Engineer: The target is a SKP1-like protein from the Solanaceae, with this sequence: MLILQSSDKNEFEIEQSIVIQPGTIKNMVEDDFTFIPLSNIDIETLIKIIEYMKKHAEKTDSKEEDIKEFNKDFVKKTLNELFVLVLAANYLHINSLMKLLCQSIADRVNDKTPEAIRNIFNITYDFTPEKGKDY

The starting design is an 82-residue minibinder: SENERSLRVFNPGLKNMLEAFVKVAKKLDPLLDDEKTREQMKEIMRRMYKMFGKEVLEELKKMIKEKGAEENVKLVEEVISE

Folding the sequences together gives this model.
Amino acid sequence: MLILQSSDKNEFEIEQSIVIQPGTIKNMVEDDFTFIPLSNIDIETLIKIIEYMKKHAEKTDSKEEDIKEFNKDFVKKTLNELFVLVLAANYLHINSLMKLLCQSIADRVNDKTPEAIRNIFNITYDFTPEKGKDY
Amino acid sequence: SENERSLRVFNPGLKNMLEAFVKVAKKLDPLLDDEKTREQMKEIMRRMYKMFGKEVLEELKKMIKEKGAEENVKLVEEVISE
């Protein structure tokens, strides 16, 4: 069991088996730490990452459509939120999440006008851009 | 260069992250007269600086400049100077 601490000092206990990326924060774990402070990841971001990791730790064929649906819903966020998440995923070395987020960003940008991108950035899901509130 | 190779070896996904950001930055560069859009881009750059250090922002600036997104170059320089 690991304890992950967000930058705002909230703690989450998670099983190591749920971490889908081998070597997530490998240097900290190699020093026998079970307490991992994440000074650059706030609670809102960490909760979303934990939800992603828990969902993707369910490795059964009967769950493949559930994971596809989850991923589709997971990326329904503002561009700002997606970038915050991709930075955190990169920091934690969660390659599958980083690929999902980068692809979602690319898909949103590749076939849209600059004005459409501005709208996605400013008003998608009607959420404050920097500090999230609970929906 | 050796710094670029070291950066890729230390964090192999970092280049993909920077490329995704550069795509957004290039598309939004003509629209950075919108204050909300400017602050959102700058905030992401601040997080990059805090999490990965100045060298990542220097690489980002180089990549953005090669794409001609000059308003975003100014934003990166502001974040580096803070």

Where does it sit?

Analyst: Its second and third helices lie across a mostly helical surface of the target. That surface includes a hydrophobic stretch around Phe83, Val86 and Leu87, a more polar edge at Asn90 and Tyr91, and a patch around Ile117, Arg118 and Phe121. None of these binders has been made or tested, so every structure and every effect on binding is a prediction.

Engineer: Take the best design so far as the reference for each trial. What do the binder mutations Met17→Gln and Ala20→Val do?

Analyst: The modelled interface is about as good as before. In helix 2, Gln17 gives up methionine's contact with target Leu87 but hydrogen-bonds to Asn90, while Val20 reaches beyond Cys102 to Phe83 and Ile105. Binder Lys27 loses its bond to the target's Lys112 backbone. Gains and losses may cancel, and the starting design remains the reference.

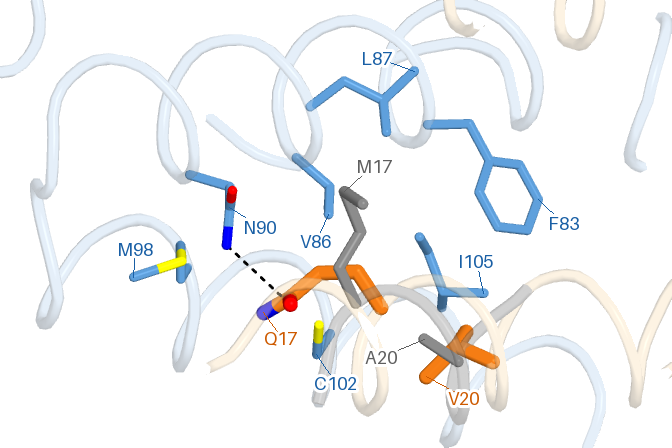
Met17→Gln and Ala20→Val near target Phe83, Leu87, Asn90 and Cys102, with old side chains gray, new ones orange and target residues blue. Only one of the repeated predictions is pictured each time, with dashes for its possible hydrogen bonds; the discussion ignores those that don't recur across predictions.

Engineer: What about Phe21→Leu with Gln40→Tyr?

Analyst: That pair is expected to hurt. Originally Phe21 in helix 2 rests on target Phe83, and Gln40 in helix 3 on target Phe121. The variant has no reliable placement on the target, so its contacts cannot tell us which mutation is responsible.

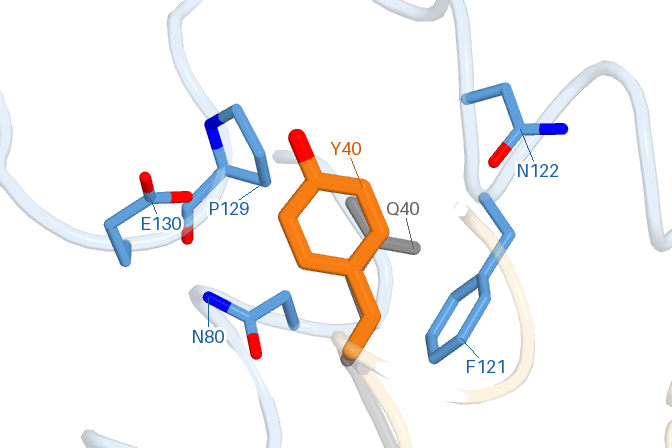
Gln40→Tyr near target Asn80, Phe121 and Asn122, with the variant laid onto the earlier design's pose.

Engineer: And Gln40→Val alone?

Analyst: The modelled interface deteriorates, and again the binder's position is uncertain. Glutamine lies against target Phe121 and offers a polar tip. Valine has no such tip, and its branching is less comfortable in a helix; either could be the cause.

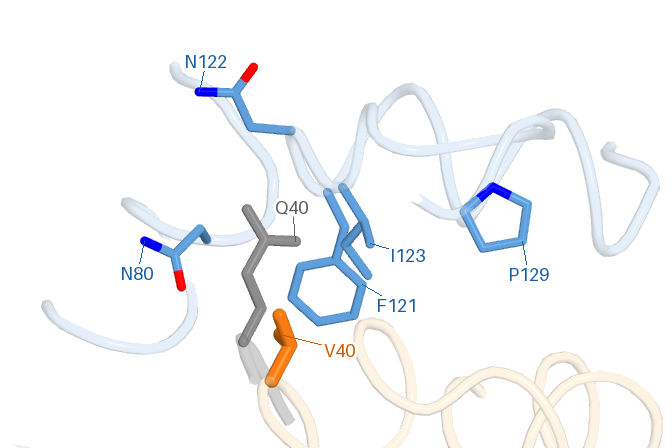
Gln40→Val beside target Asn80, Phe121 and Asn122.

Engineer: How does Phe21→Pro fare together with Lys27→Leu?

Analyst: It is expected to hurt, and no trustworthy complex emerges. Proline removes the ring that meets target Phe83 and probably distorts helix 2. Leucine cannot reproduce lysine's hydrogen bonds to the target backbone at Val109 and Lys112. The two effects cannot be separated.

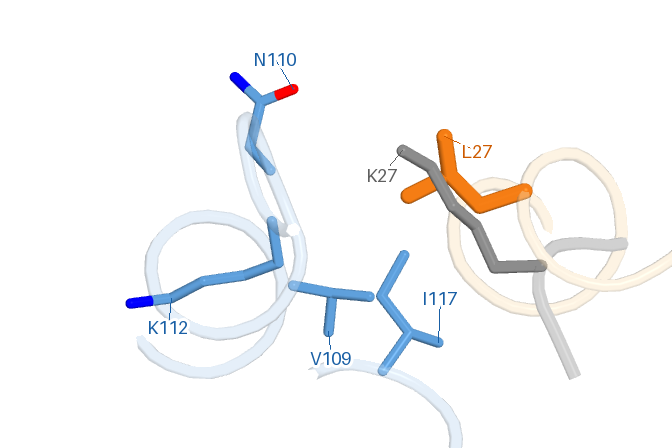
Lys27→Leu near target Val109, Lys112 and Ile117.

Engineer: What happens with Phe21→Met and Met41→Val?

Analyst: The predicted quality hardly changes, although the binder shifts. Met21 meets target Phe121 instead of Phe83, while Val41 in helix 3 leaves Phe121 and only grazes Ile123. Binder Gln40 and Ile44 lose their contacts with Phe121 and Phe83, respectively. Flexible methionine may allow an alternative fit, but the reference stays.

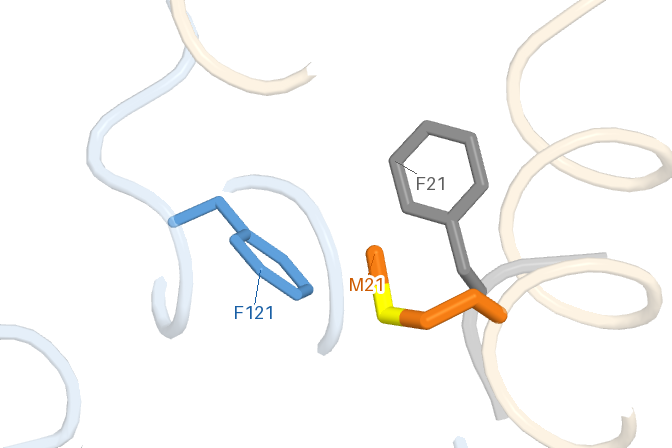
Phe21→Met beside target Phe121, with the old binder laid onto the new pose.

Engineer: And Gln40→Ser with Met41→Ile?

Analyst: The modelled interface holds level, so neither is kept. Ser40 still touches target Phe121, whereas Ile41 retains little of methionine's contact with that ring. Since serine is tolerated in this pair, valine's shortness is probably not what counts against it at position 40; polarity or lack of branching may matter more.

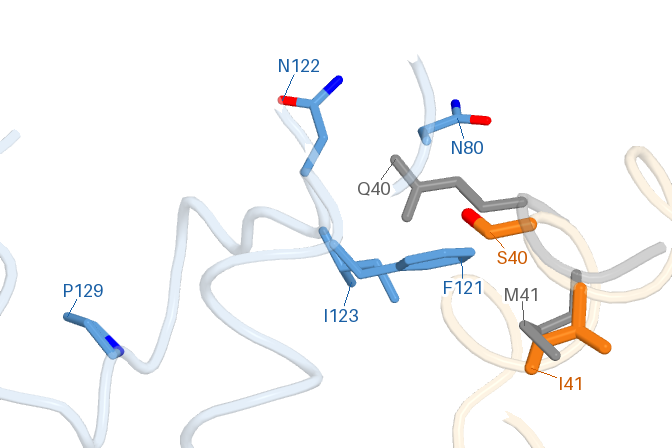
Gln40→Ser and Met41→Ile near target Asn80, Phe121 and Asn122.

Engineer: What comes of Asn16→Met and Phe52→His?

Analyst: The modelled interface improves. Asn16 in helix 2 only brushes target Cys102, but methionine lies against Met98, Lys99 and Cys102, a good match for a long nonpolar chain. In helix 3, His52 keeps phenylalanine's contacts with target Asn90 and Tyr91 and adds a hydrogen bond to Asn90. Either could supply the gain, and both enter the reference.

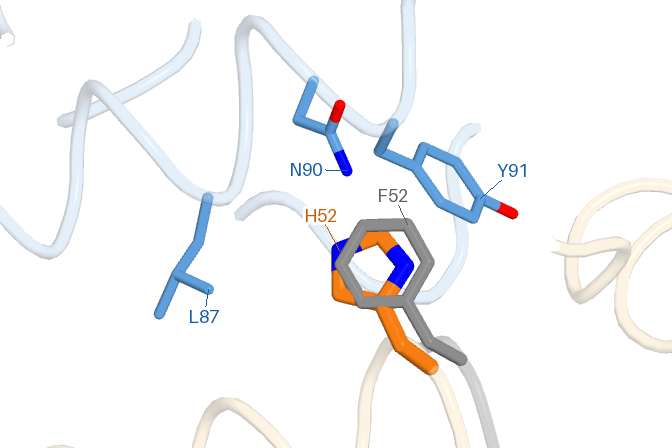
Phe52→His beside target Leu87, Asn90 and Tyr91.

Engineer: What does Asn11→Ser do on that background?

Analyst: It is expected to make little difference. Asn11, in the loop before helix 2, hydrogen-bonds to target Asn90 and His93, while the shorter serine scarcely reaches Asn90. Those bonds seem dispensable here, perhaps because water can replace them. The reference keeps asparagine.

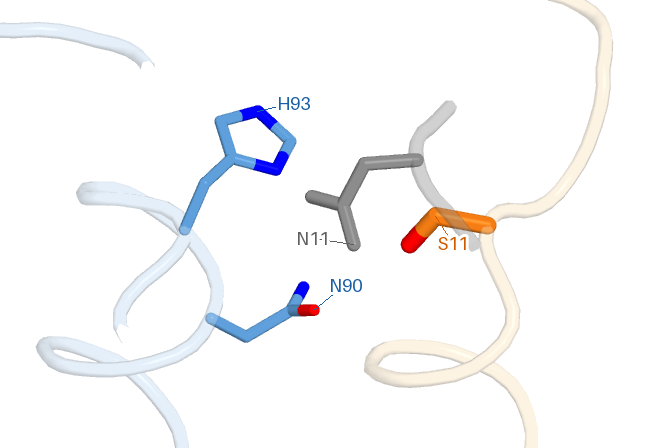
Asn11→Ser near target Asn90 and His93.

Engineer: And Lys36→Leu?

Analyst: No real change is predicted. This helix 3 lysine just skims target Asn122, and leucine makes no lasting contact, so there seems little to lose. The mutation is left behind.

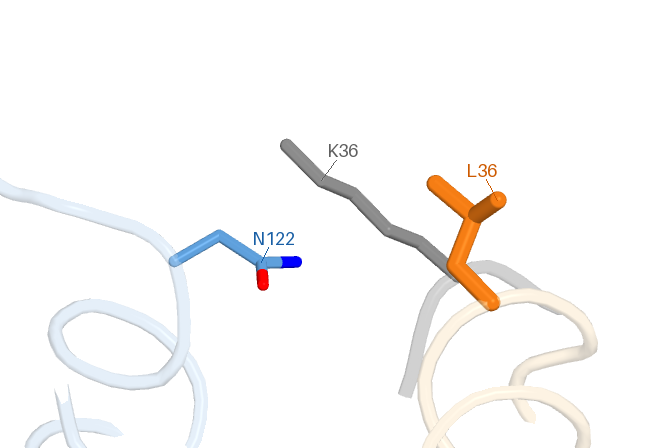
Lys36→Leu near target Asn122.

Engineer: How about Lys23→Tyr with His52→Thr?

Analyst: Together they are expected to hurt. Tyr23 in helix 2 covers target Ala106 and Val109 as lysine does. Thr52, however, loses histidine's hydrogen bond to Asn90 and its contact with Tyr91, and binder Met16 comes away from target Cys102. Losing the ring at 52 is the likelier cause, though it is not isolated.

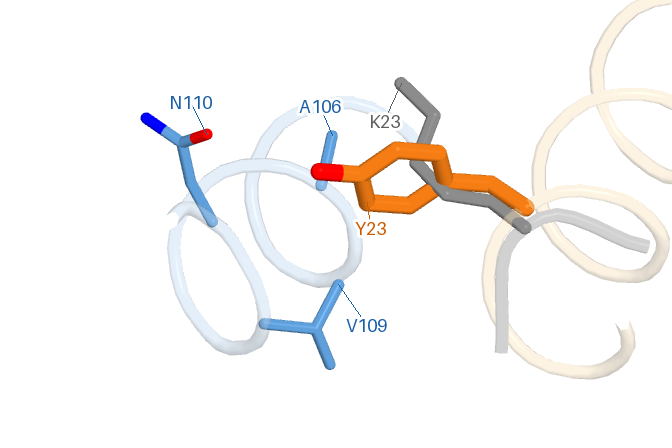
Lys23→Tyr beside target Ala106, Val109 and Asn110.

Engineer: What is the effect of Ile64→Phe and Glu70→Tyr?

Analyst: They are expected to help, and both join the reference. These positions lie in helices 4 and 5, without sustained target contact before or after. Elsewhere, binder Lys23 gains a hydrogen bond to target Asn110 and binder Pro30 meets Pro114, while a few other contacts lapse. The rings might adjust the binder's own packing, but the contacts do not explain the gain.

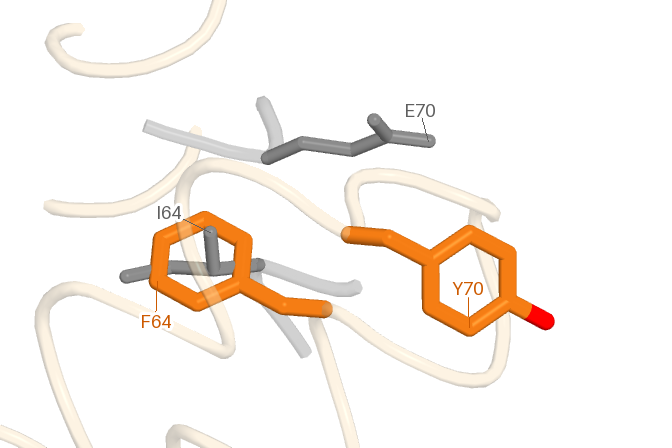
Ile64→Phe and Glu70→Tyr, with no target residue close enough to be drawn.

Engineer: What about Leu28→Lys and Lys36→Glu?

Analyst: The modelled interface deteriorates sharply, leaving no dependable binding position. Leu28 in helix 2 sits against target Pro114, Ile117 and Phe121, whereas Lys36 is marginal. A charge in that hydrophobic patch is the natural suspect, although the charge reversal at 36 may contribute.

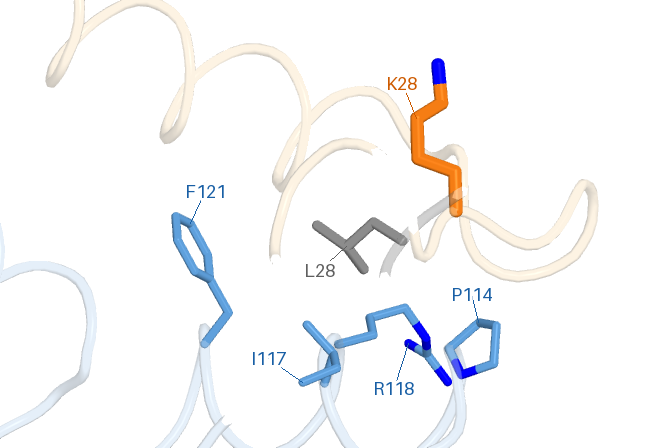
Leu28→Lys among target Pro114, Ile117, Arg118 and Phe121.

Engineer: And Lys23→Arg?

Analyst: The modelled interface is essentially unchanged, and lysine stays. Arginine also lies along target Ala106 and Val109, but lacks the hydrogen bond to Asn110. That suggests the nonpolar stem matters more than this particular bond.

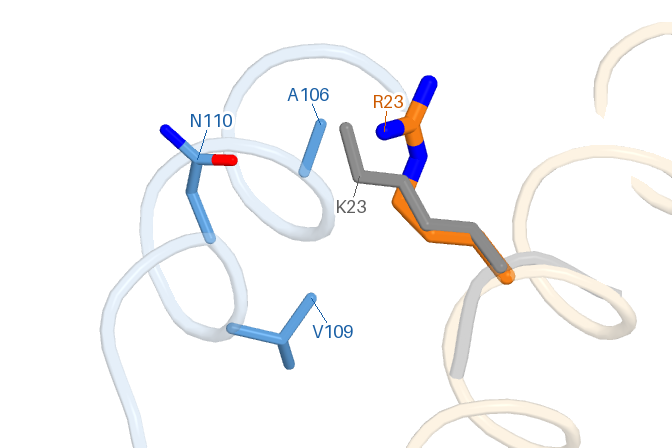
Lys23→Arg beside target Ala106, Val109 and Asn110.

Engineer: What does Leu14→Ser do?

Analyst: This mutation is expected to help, and it is carried forward. Leu14, early in helix 2, hydrogen-bonds to target Asn90 only through its backbone. Serine keeps that bond and adds one from its hydroxyl. Binder Asn11 also gains bonds to the Asn90 backbone and His93, so a small polar side chain appears to suit this edge.

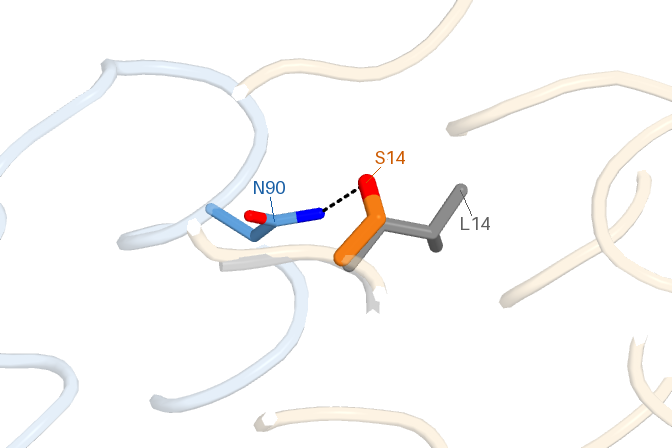
Leu14→Ser beside target Asn90.

Engineer: And Ser14→Leu combined with Phe64→Leu?

Analyst: The modelled interface deteriorates. Leucine at 14 removes the side-chain bond to target Asn90, leaving the backbone one, and binder Pro30 loses Pro114. Position 64 remains away from the target. Undoing the serine could account for the result, so it says little about Phe64.

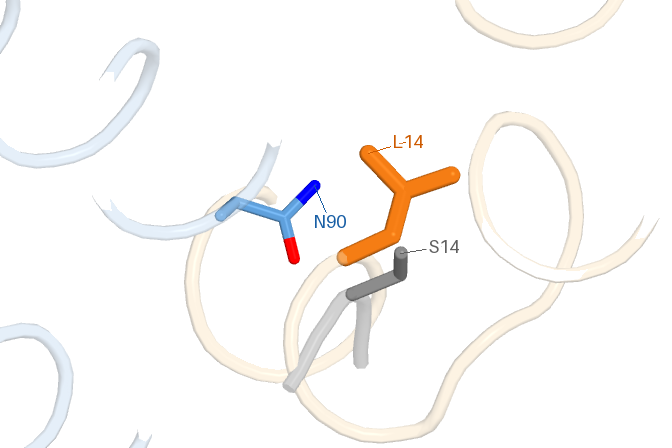
Ser14→Leu beside target Asn90.

Engineer: What follows from Lys23→Gly and Lys27→Tyr?

Analyst: The combination is expected to hurt. Glycine gives up the contacts with target Ala106, Val109 and Asn110, and may loosen helix 2. Tyr27 still touches Ile117 but loses lysine's bond to the Asn110 backbone. The salt bridge from binder Asp34 to target Arg118 also goes. Either mutation could be responsible.

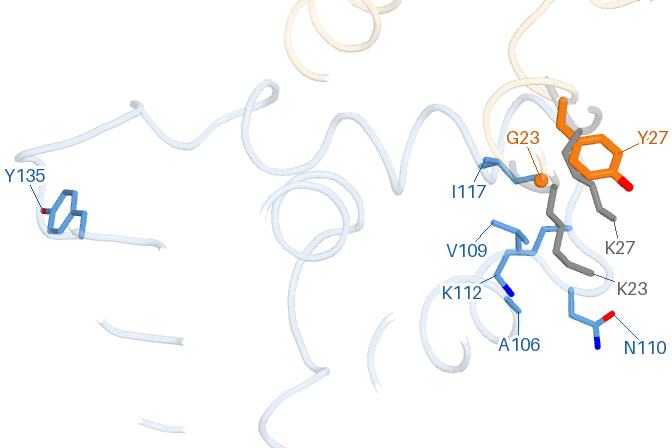
Lys23→Gly and Lys27→Tyr near target Ala106, Val109, Asn110 and Ile117.

Engineer: How do Thr37→Lys and Ile44→Val fare?

Analyst: They are expected to hurt badly. Both lie in helix 3. Thr37 hardly reaches target Arg118; lysine contacts it and bonds to its backbone, but brings two positive charges together. Ile44 spans target Phe83 and Phe121, while the smaller valine reaches only Phe121. Repulsion and lost packing plausibly outweigh the new bond.

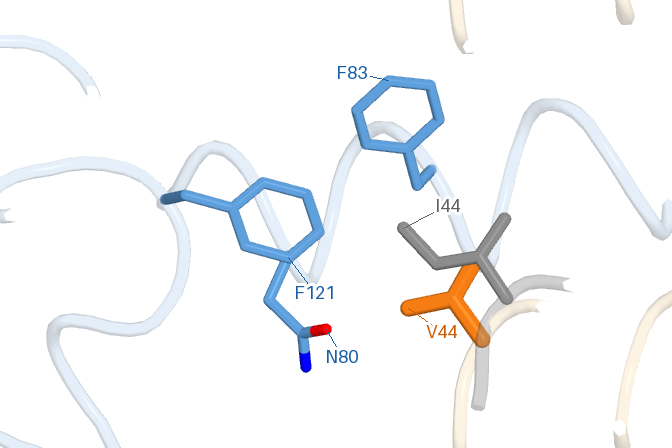
Ile44→Val near target Asn80, Phe83 and Phe121.

Engineer: What about Met48→Phe with His52→Ile?

Analyst: The modelled interface deteriorates greatly. Phe48 in helix 3 touches target Leu87, as methionine does. His52 in this reference bonds to the Leu87 backbone and nestles against Asn90 and Tyr91; isoleucine loses the bond and most of that contact. Binder Asn11 also loses its bonds to Asn90. This echoes the threonine trial, though the rigid ring at 48 may share the blame.

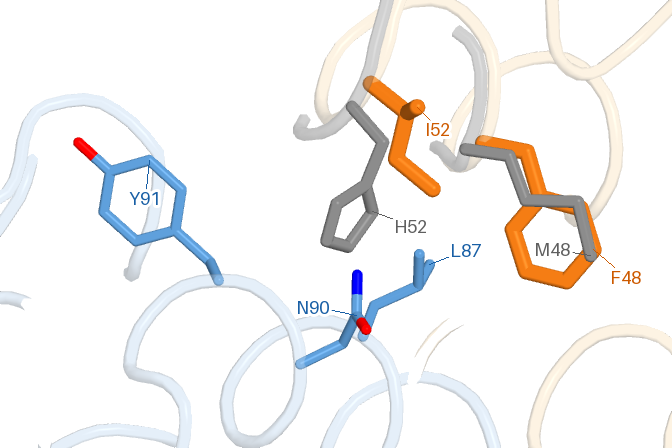
Met48→Phe and His52→Ile beside target Leu87, Asn90 and Tyr91.

Engineer: And Lys27→Val with Met51→Leu?

Analyst: A large deterioration of the modelled interface follows. Val27 keeps target Ile117 but cannot bond to the Asn110 backbone. Leu51 in helix 3 retains target Asn40, Leu87 and Tyr91, yet misses Ala88, which methionine reaches. Both losses may matter, though such modest changes do not fully explain the size of the drop.

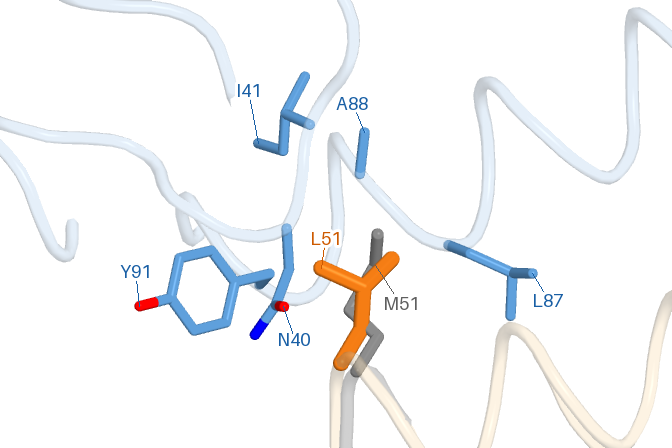
Met51→Leu among target Asn40, Leu87, Ala88 and Tyr91.

Engineer: Which design comes out best overall?

Analyst: The one carrying Leu14→Ser, Asn16→Met, Phe52→His, Ile64→Phe and Glu70→Tyr. Its modelled interface is confidently predicted and greatly improved over the start. Its sequence is: SENERSLRVFNPGSKMMLEAFVKVAKKLDPLLDDEKTREQMKEIMRRMYKMHGKEVLEELKKMFKEKGAYENVKLVEEVISE

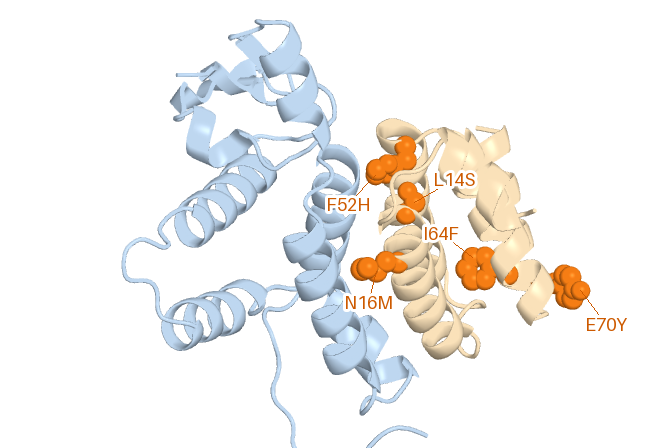
The whole final complex, with the target pale blue, the binder pale orange and side chains that differ from the start as orange spheres.

Engineer: So what does this target want from a binder?

Analyst: The predictions favor a hydrophobic center with hydrogen bonds at its edges. Binder Met17, Phe21, Val24, Ile44, Met48 and Met51 cover the stretch around target Phe83 and Leu87. Leu28 meets Ile117, and Met16 reaches Met98 and Cys102.

Around target Asn90, they favor a small hydroxyl at binder position 14, the only gain traced to a single mutation, and a hydrogen-bonding ring at 52. Position 23 suits a long side chain over Ala106 and Val109. Lysine at 27 reaches the target backbone near Asn110, and position 40 seems to prefer an unbranched polar residue. Phe64 and Tyr70 are favored as a pair, for unclear reasons.

The predictions argue against valine at 40. Less certainly, because these mutations come in pairs, they disfavor proline or glycine in the middle of helix 2, a charge at 28, a positive charge at 37 beside target Arg118, shorter side chains at 44 and 51, and the loss of Lys27 or His52.